An arginine juts from a helix of the target, proteasome subunit alpha from Methanoculleus marisnigri, offering both a charged tip and a long stem to pack against. The starting design, a 63-residue minibinder, meets this site with two helices and their connecting loop.

Target sequence: MQPQYQMGYDRAITVFSPDGRLYQVEYAREAVKRGTTAVGIKCSEGVVLIVDKRVTSRLLEPVSIEKIFKIDAHIGVASSGLVGDARSLVDRARVESQINRVSYNEPINVEILAKKLCDHMQTYTQFGGARPYGTALLIAGVSDGEARLFETDPSGTLLEYKATGIGTGRPAVIKTFEDEYQEDADFSGAIRLGIKALHAATEGKLDVSAIEIGVVSIETGEFRKMEKDEVKAYVDQFEE

Starting binder: MTEEEEFEKGLEKYIKKAFKQSLKRIDDLDEAEEKEYKKQFTKELKDKFKKAYKKYEKEKKKQ

Predicted structure:
Amino acid sequence: MQPQYQMGYDRAITVFSPDGRLYQVEYAREAVKRGTTAVGIKCSEGVVLIVDKRVTSRLLEPVSIEKIFKIDAHIGVASSGLVGDARSLVDRARVESQINRVSYNEPINVEILAKKLCDHMQTYTQFGGARPYGTALLIAGVSDGEARLFETDPSGTLLEYKATGIGTGRPAVIKTFEDEYQEDADFSGAIRLGIKALHAATEGKLDVSAIEIGVVSIETGEFRKMEKDEVKAYVDQFEE
Amino acid sequence: MTEEEEFEKGLEKYIKKAFKQSLKRIDDLDEAEEKEYKKQFTKELKDKFKKAYKKYEKEKKKQ
């Protein structure tokens, strides 16, 4: 390897060394691991997404940080990692969903949307000139009367879950779900479980103002973000 | 007005209508988010329909 390639290894834009692409994917995964915690829980009534928007700067207003996004009437997404990358993927998901409606006159199937995002993210791991996305997504939606929950990460891997977590709290969240997940819970039970998982991941330091909850209902087929007072009620009911 | 100019004018009108309909379904956008979404929506739909139009003209000339 020539000396000028050593200088490239010291910079984030170096992409064409034998090992440079692998390091970029691993760096992107680290951004997710250090990102805020999000959880997704499939239950009898639909899918619940809960995020912890823990502010890392006292100068940033918490309400200006969004980690739950509505993609279409029937799909919501939670993100962890680099905010700009998440917003770029969210915009693409919204456009893909509407292209499906234009092309086929029907809502996009949730799995198809997830696959399109995964394929897009995967091209950024295999082609030079651009870094991988530094974000992971939880994709929640309802298609054909069925609730679905998917996870993707910077490598472009797509997995379907009954319940999972992304970000810094993932290990604690997964342990909580492995111990206590019940597929037949209603929304209330699933939301309480998700808050418990976040409580474990934050070592008992939940901040109501940092919590957002979104749900997609099988009955209505609609994704919605919960109002602040409803979120507060769930968090206050969780005794600590 | 040329045939291509009529296609592009009709496409712009269609994209504007489709975008407004999408905002009824995606109701959590602030002003900045809507601006970026509109920009990408418009670009992606224009690209998709222009590619389809070029393919149609290419197939027509082969026949």

That arginine is the target's Arg94. All structures and binding effects here are model predictions, and experiments might show otherwise.

## L29Q in the loop

Problem: What does L29Q do to affinity for the target?

Solution: It lowers predicted affinity sharply. The binder's Leu29 rests against target Arg94, whereas with glutamine the binder cannot be placed reliably. A polar amide may be a poor partner for the arginine's hydrocarbon stem. The starting design remains the running best.

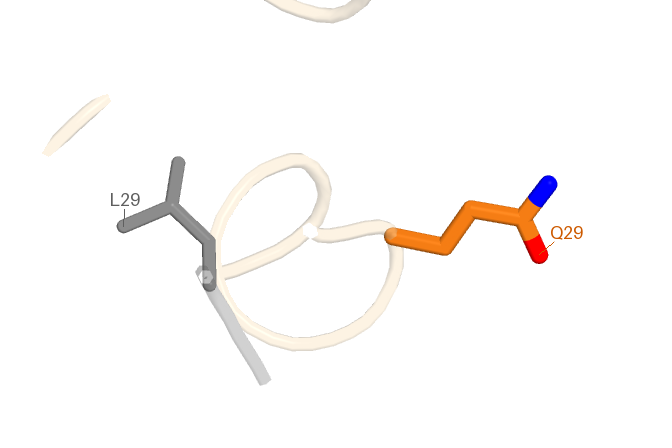
L29Q with the old binder laid onto the new pose, old side chain gray and new orange; target residues, otherwise blue, are too distant to appear. Each close-up shows one of several predicted models, with close polar atoms joined by dashes; the text goes by what most predictions agree on, which may be fewer bonds.

## L29H in the loop

Problem: Is L29H tolerated without loss of affinity?

Solution: No, much of the predicted affinity is lost. Histidine also leaves the binding arrangement uncertain. Both polar replacements fare badly, suggesting that the spot beside target Arg94 suits a hydrophobic side chain.

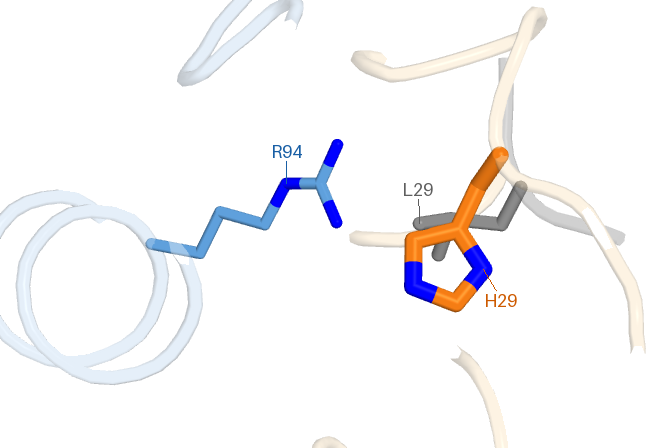
L29H beside target Arg94.

## S22N in the first helix

Problem: I only have budget for designs that improve binding. Does S22N qualify?

Solution: It doesn't; modelled binding falls steeply. Asparagine keeps serine's packing against target Gln98 and adds a hydrogen bond to it. However, the binder's Ile26 trades target Ile71 for Gln98, and its Leu29 leaves target Arg94. The larger side chain may disturb the loop's fit.

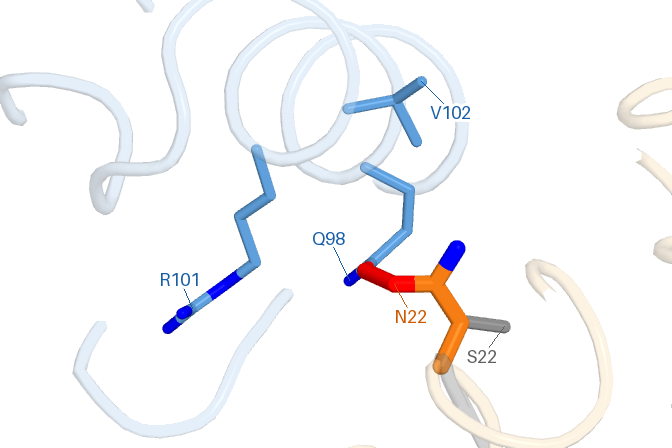
S22N with target Gln98, Arg101 and Val102.

## I26E in the loop

Problem: Is I26E deleterious to binding?

Solution: Yes, it is predicted to be severely deleterious. The binder's Ile26 nestles against target Ile71 and Arg94, while the glutamate design finds no dependable placement. Burying a charge there probably costs more than the nearby arginine can repay.

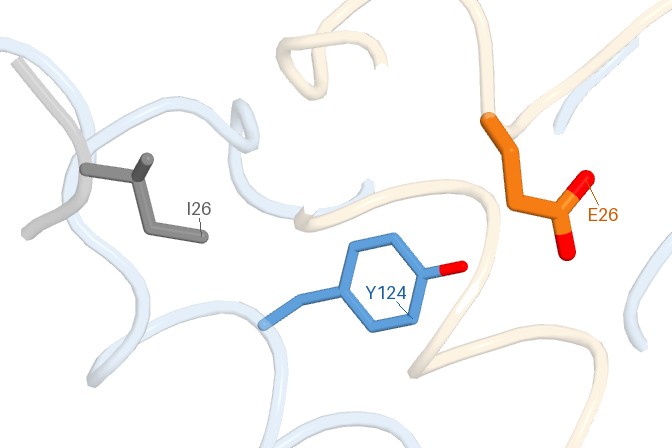
I26E with the old binder laid onto the new pose, showing target Tyr124.

## Y14W in the first helix

Problem: Is the Y14W design going to bind the target worse?

Solution: No, it is expected to bind about equally. Either ring lies against target Val102, and the larger one brings no clear benefit despite some added packing elsewhere. Tyrosine stays.

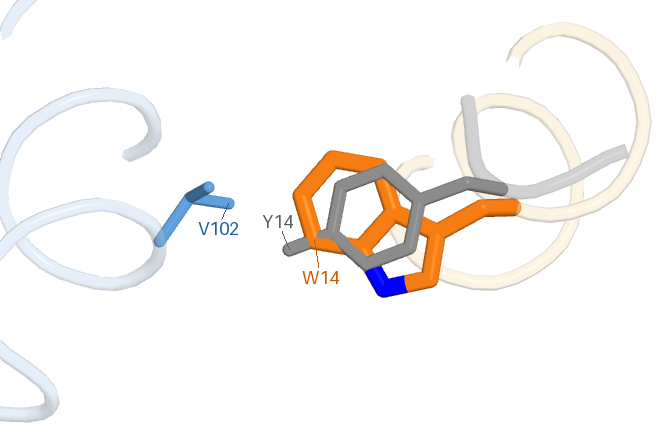
Y14W beside target Val102.

## R25K in the first helix

Problem: What does R25K do to affinity?

Solution: It lowers computed affinity. The binder's Arg25 forms a salt bridge with target Asp72 and a hydrogen bond with Gln98, but sits near the target's positive Arg101. Lysine gains a backbone hydrogen bond to target Ala73, yet loses both side-chain bonds while keeping the likely repulsion, which may explain the drop.

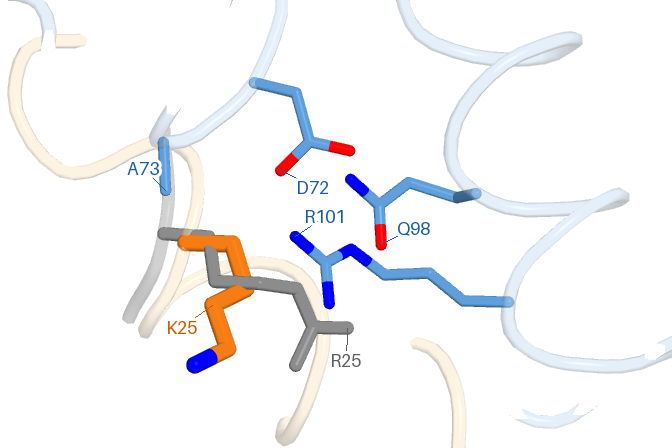
R25K among target Asp72, Ala73, Gln98 and Arg101.

## R25Y in the first helix

Problem: Is R25Y tolerated without loss of affinity?

Solution: Yes, and predicted affinity even improves. Tyrosine gives up the salt bridge to target Asp72, lies against the target's Gln98 and Arg101, and bonds backbone to backbone with Ala73. Lysine makes that backbone bond too, so the likelier benefit is removing positive charge beside Arg101. This design becomes the running best.

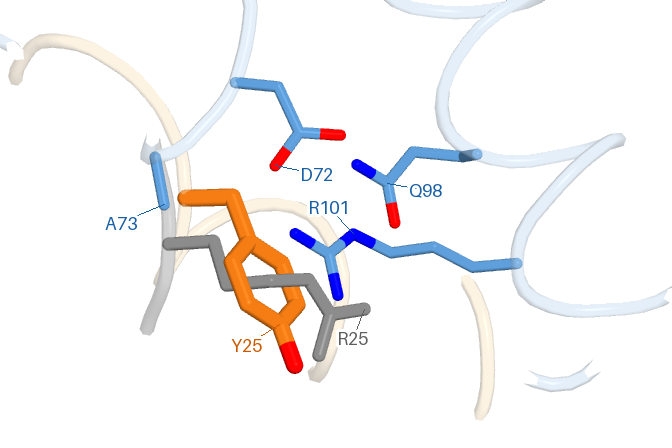
R25Y among target Asp72, Ala73, Gln98 and Arg101.

## S22Y in the first helix

Problem: If only improved binding earns a place, does S22Y qualify?

Solution: It doesn't; predicted binding drops far below the running best. Serine fits against target Gln98, but tyrosine yields no trustworthy arrangement of the complex. Together with S22N, this suggests there is room only for a small residue.

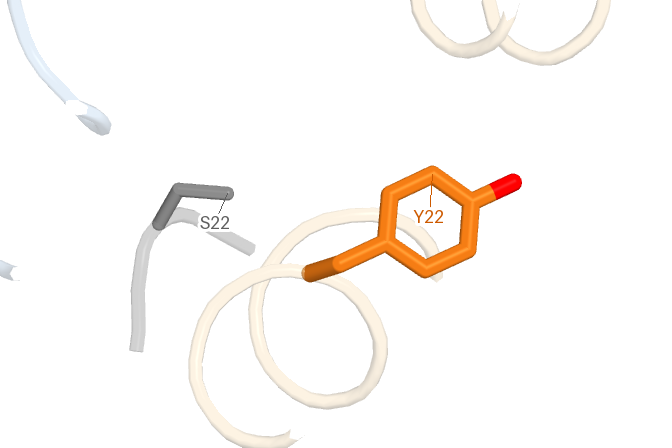
S22Y with the old binder laid onto the new pose and no target residue near enough to draw.

## Y14L in the first helix

Problem: Is Y14L deleterious to binding?

Solution: No, it is predicted to be neutral. Leucine does not maintain tyrosine's contact with target Val102, so that contact seems dispensable. The edit is not carried forward.

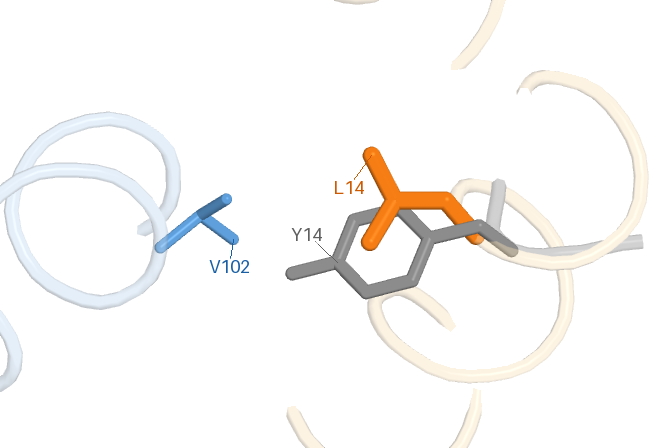
Y14L with target Val102.

## E44T in the second helix

Problem: Will the E44T design bind worse?

Solution: No, modelled binding is about equal. Threonine touches target Val95 as glutamate does, suggesting that a negative charge is optional here. The running best keeps glutamate.

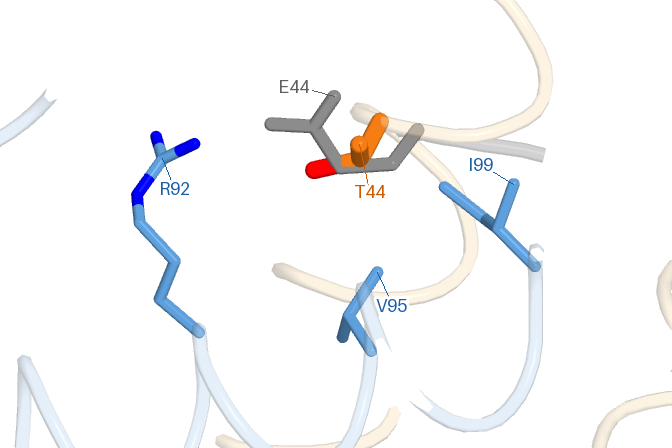
E44T with target Arg92, Val95 and Ile99.

## Q40L in the second helix

Problem: What does Q40L do to affinity?

Solution: It raises predicted affinity. In the running best, Gln40 packs only against target Val95, while leucine also reaches the target's Asp91 and Arg92. Its branched, nonpolar side chain plausibly fits the valine and the carbon portions of those charged neighbors. Q40L joins R25Y in the running best.

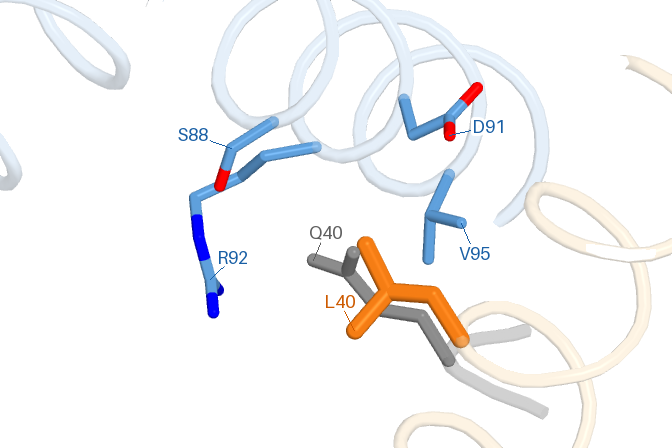
Q40L with target Ser88, Asp91, Arg92 and Val95.

## E36S in the second helix

Problem: Is E36S tolerated without loss of affinity?

Solution: Yes, and computed affinity even improves slightly. The binder's Glu36 only grazes target Asp91, whereas serine forms a hydrogen bond with it. A hydroxyl probably suits this acid better than another carboxylate does. E36S is carried forward.

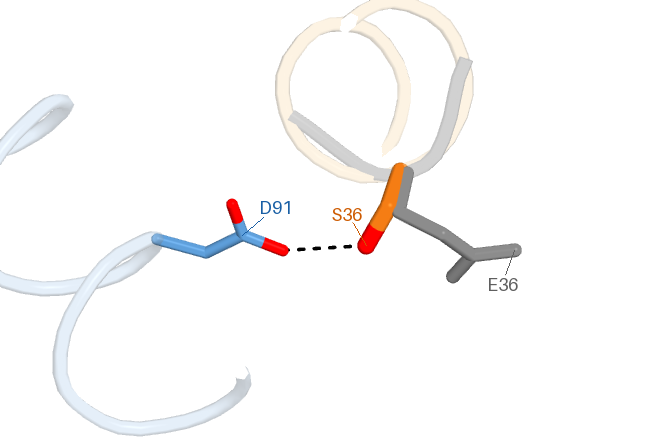
E36S beside target Asp91.

## Y53F in the second helix

Problem: My budget covers only gains in binding. Does Y53F qualify?

Solution: It doesn't; predicted binding is flat. Neither ring makes lasting contact with the target, so removing the hydroxyl has little to act on. The running best is unchanged.

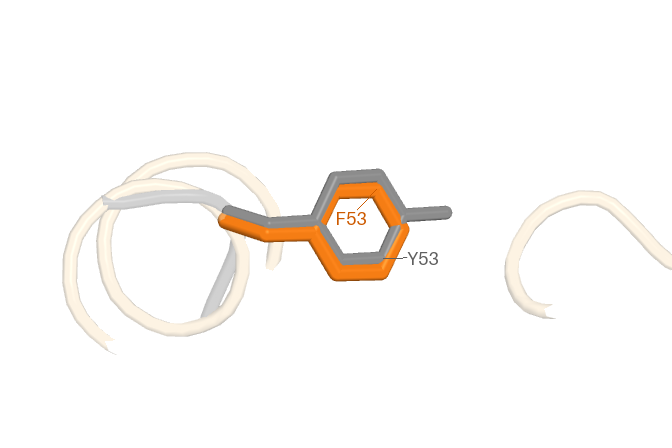
Y53F, with no target residue near enough to draw.

## F49V in the second helix

Problem: Is F49V deleterious to binding?

Solution: No, its modelled effect is neutral. Valine loses phenylalanine's contact with target Val102. Other packing shifts both ways, with binder Leu29 gaining target Arg94 and binder Leu45 losing target Ile99, and the changes may cancel. Phenylalanine stays.

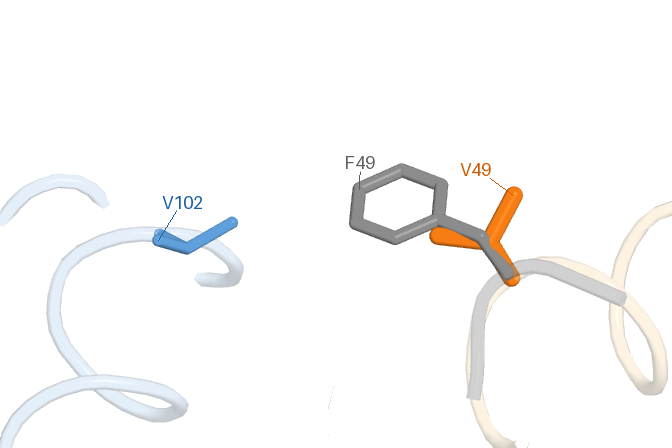
F49V with target Val102.

## Y25D in the first helix

Problem: Is the Y25D design going to bind worse?

Solution: No, it is expected to bind about equally. Aspartate keeps the backbone bond to target Ala73, adding a salt bridge to target Arg101 and a hydrogen bond to Gln98. Repulsion from the target's Asp72 may offset those gains. Tyrosine stays, but the tie supports the idea that avoiding positive charge matters more than having a ring.

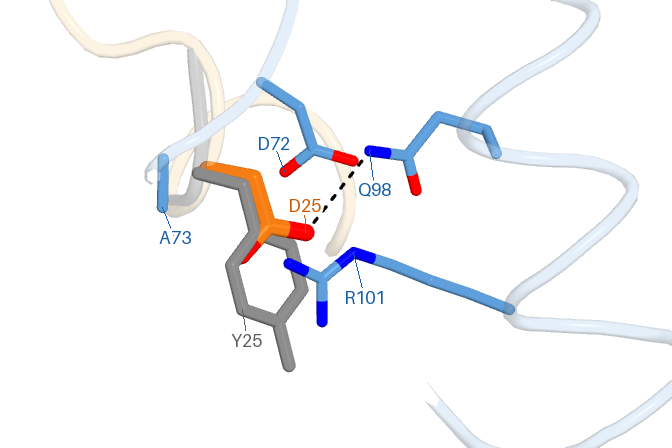
Y25D among target Asp72, Ala73, Gln98 and Arg101.

## S36R in the second helix

Problem: What does S36R do to affinity?

Solution: It lowers predicted affinity slightly. Arginine replaces serine's hydrogen bond to target Asp91 with a salt bridge, but approaches the target's positive Arg87, and binder Leu40 loses target Arg92. Between opposite charges, a small neutral residue may be the best compromise, and serine stays.

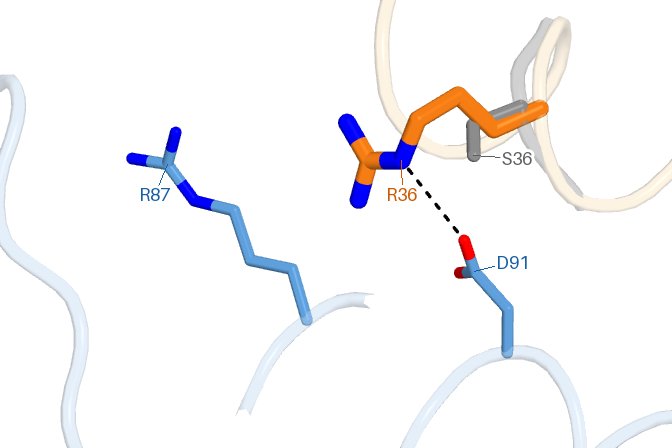
S36R with target Arg87 and Asp91.

## E33H in the second helix

Problem: Is E33H tolerated without loss of affinity?

Solution: No, computed affinity is lost. The binder's Glu33 forms a salt bridge with target Arg94, despite lying near the target's Glu66. Histidine instead hydrogen-bonds to target Arg87 and Asp91, while binder Asp27 loses its salt bridge to target Lys70. The new bonds apparently cannot replace those charge pairs, and glutamate stays.

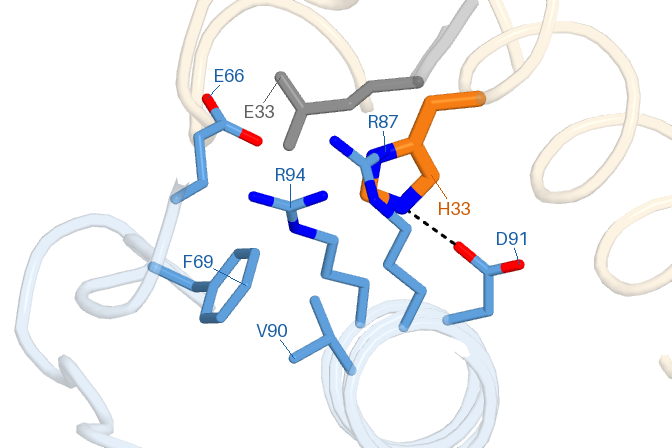
E33H with target residues including Glu66, Arg87, Asp91 and Arg94.

## The final design

The overall best design carries R25Y, Q40L and E36S, and is predicted to bind far better than the starting design, with a confidently modelled interface.

Final binder: MTEEEEFEKGLEKYIKKAFKQSLKYIDDLDEAEEKSYKKLFTKELKDKFKKAYKKYEKEKKKQ

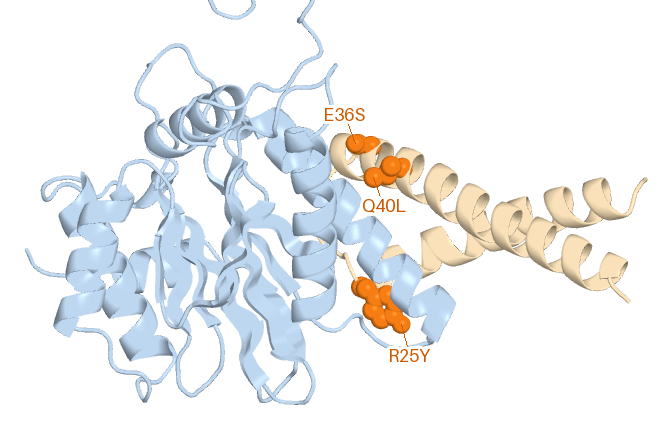
The final complex, target pale blue and binder pale orange, with the R25Y, Q40L and E36S side chains as orange spheres.

## What this target wants

The predictions favor hydrophobic binder side chains along the target helix bearing Arg94 and Val95: isoleucine at 26 and leucine at 40, alongside the untested Tyr37 and Phe41. They also favor leucine at 29 over polar replacements, although its contact with Arg94 comes and goes and is absent from the final complex.

Around that packing, they favor a small serine at binder position 22 against target Gln98, tyrosine or aspartate at 25 beside target Arg101, glutamate at 33 for target Arg94 and, slightly, serine at 36 for target Asp91. Binder positions 14, 44, 49 and 53 tolerate the single edits tried without gaining from them.

The predictions argue against extra bulk at binder position 22, positive charge at 25, an acid at 26, polar residues at 29 and giving up the salt bridge at 33. A new hydrogen bond or charge pair does not ensure better predicted binding when neighboring contacts are lost with it.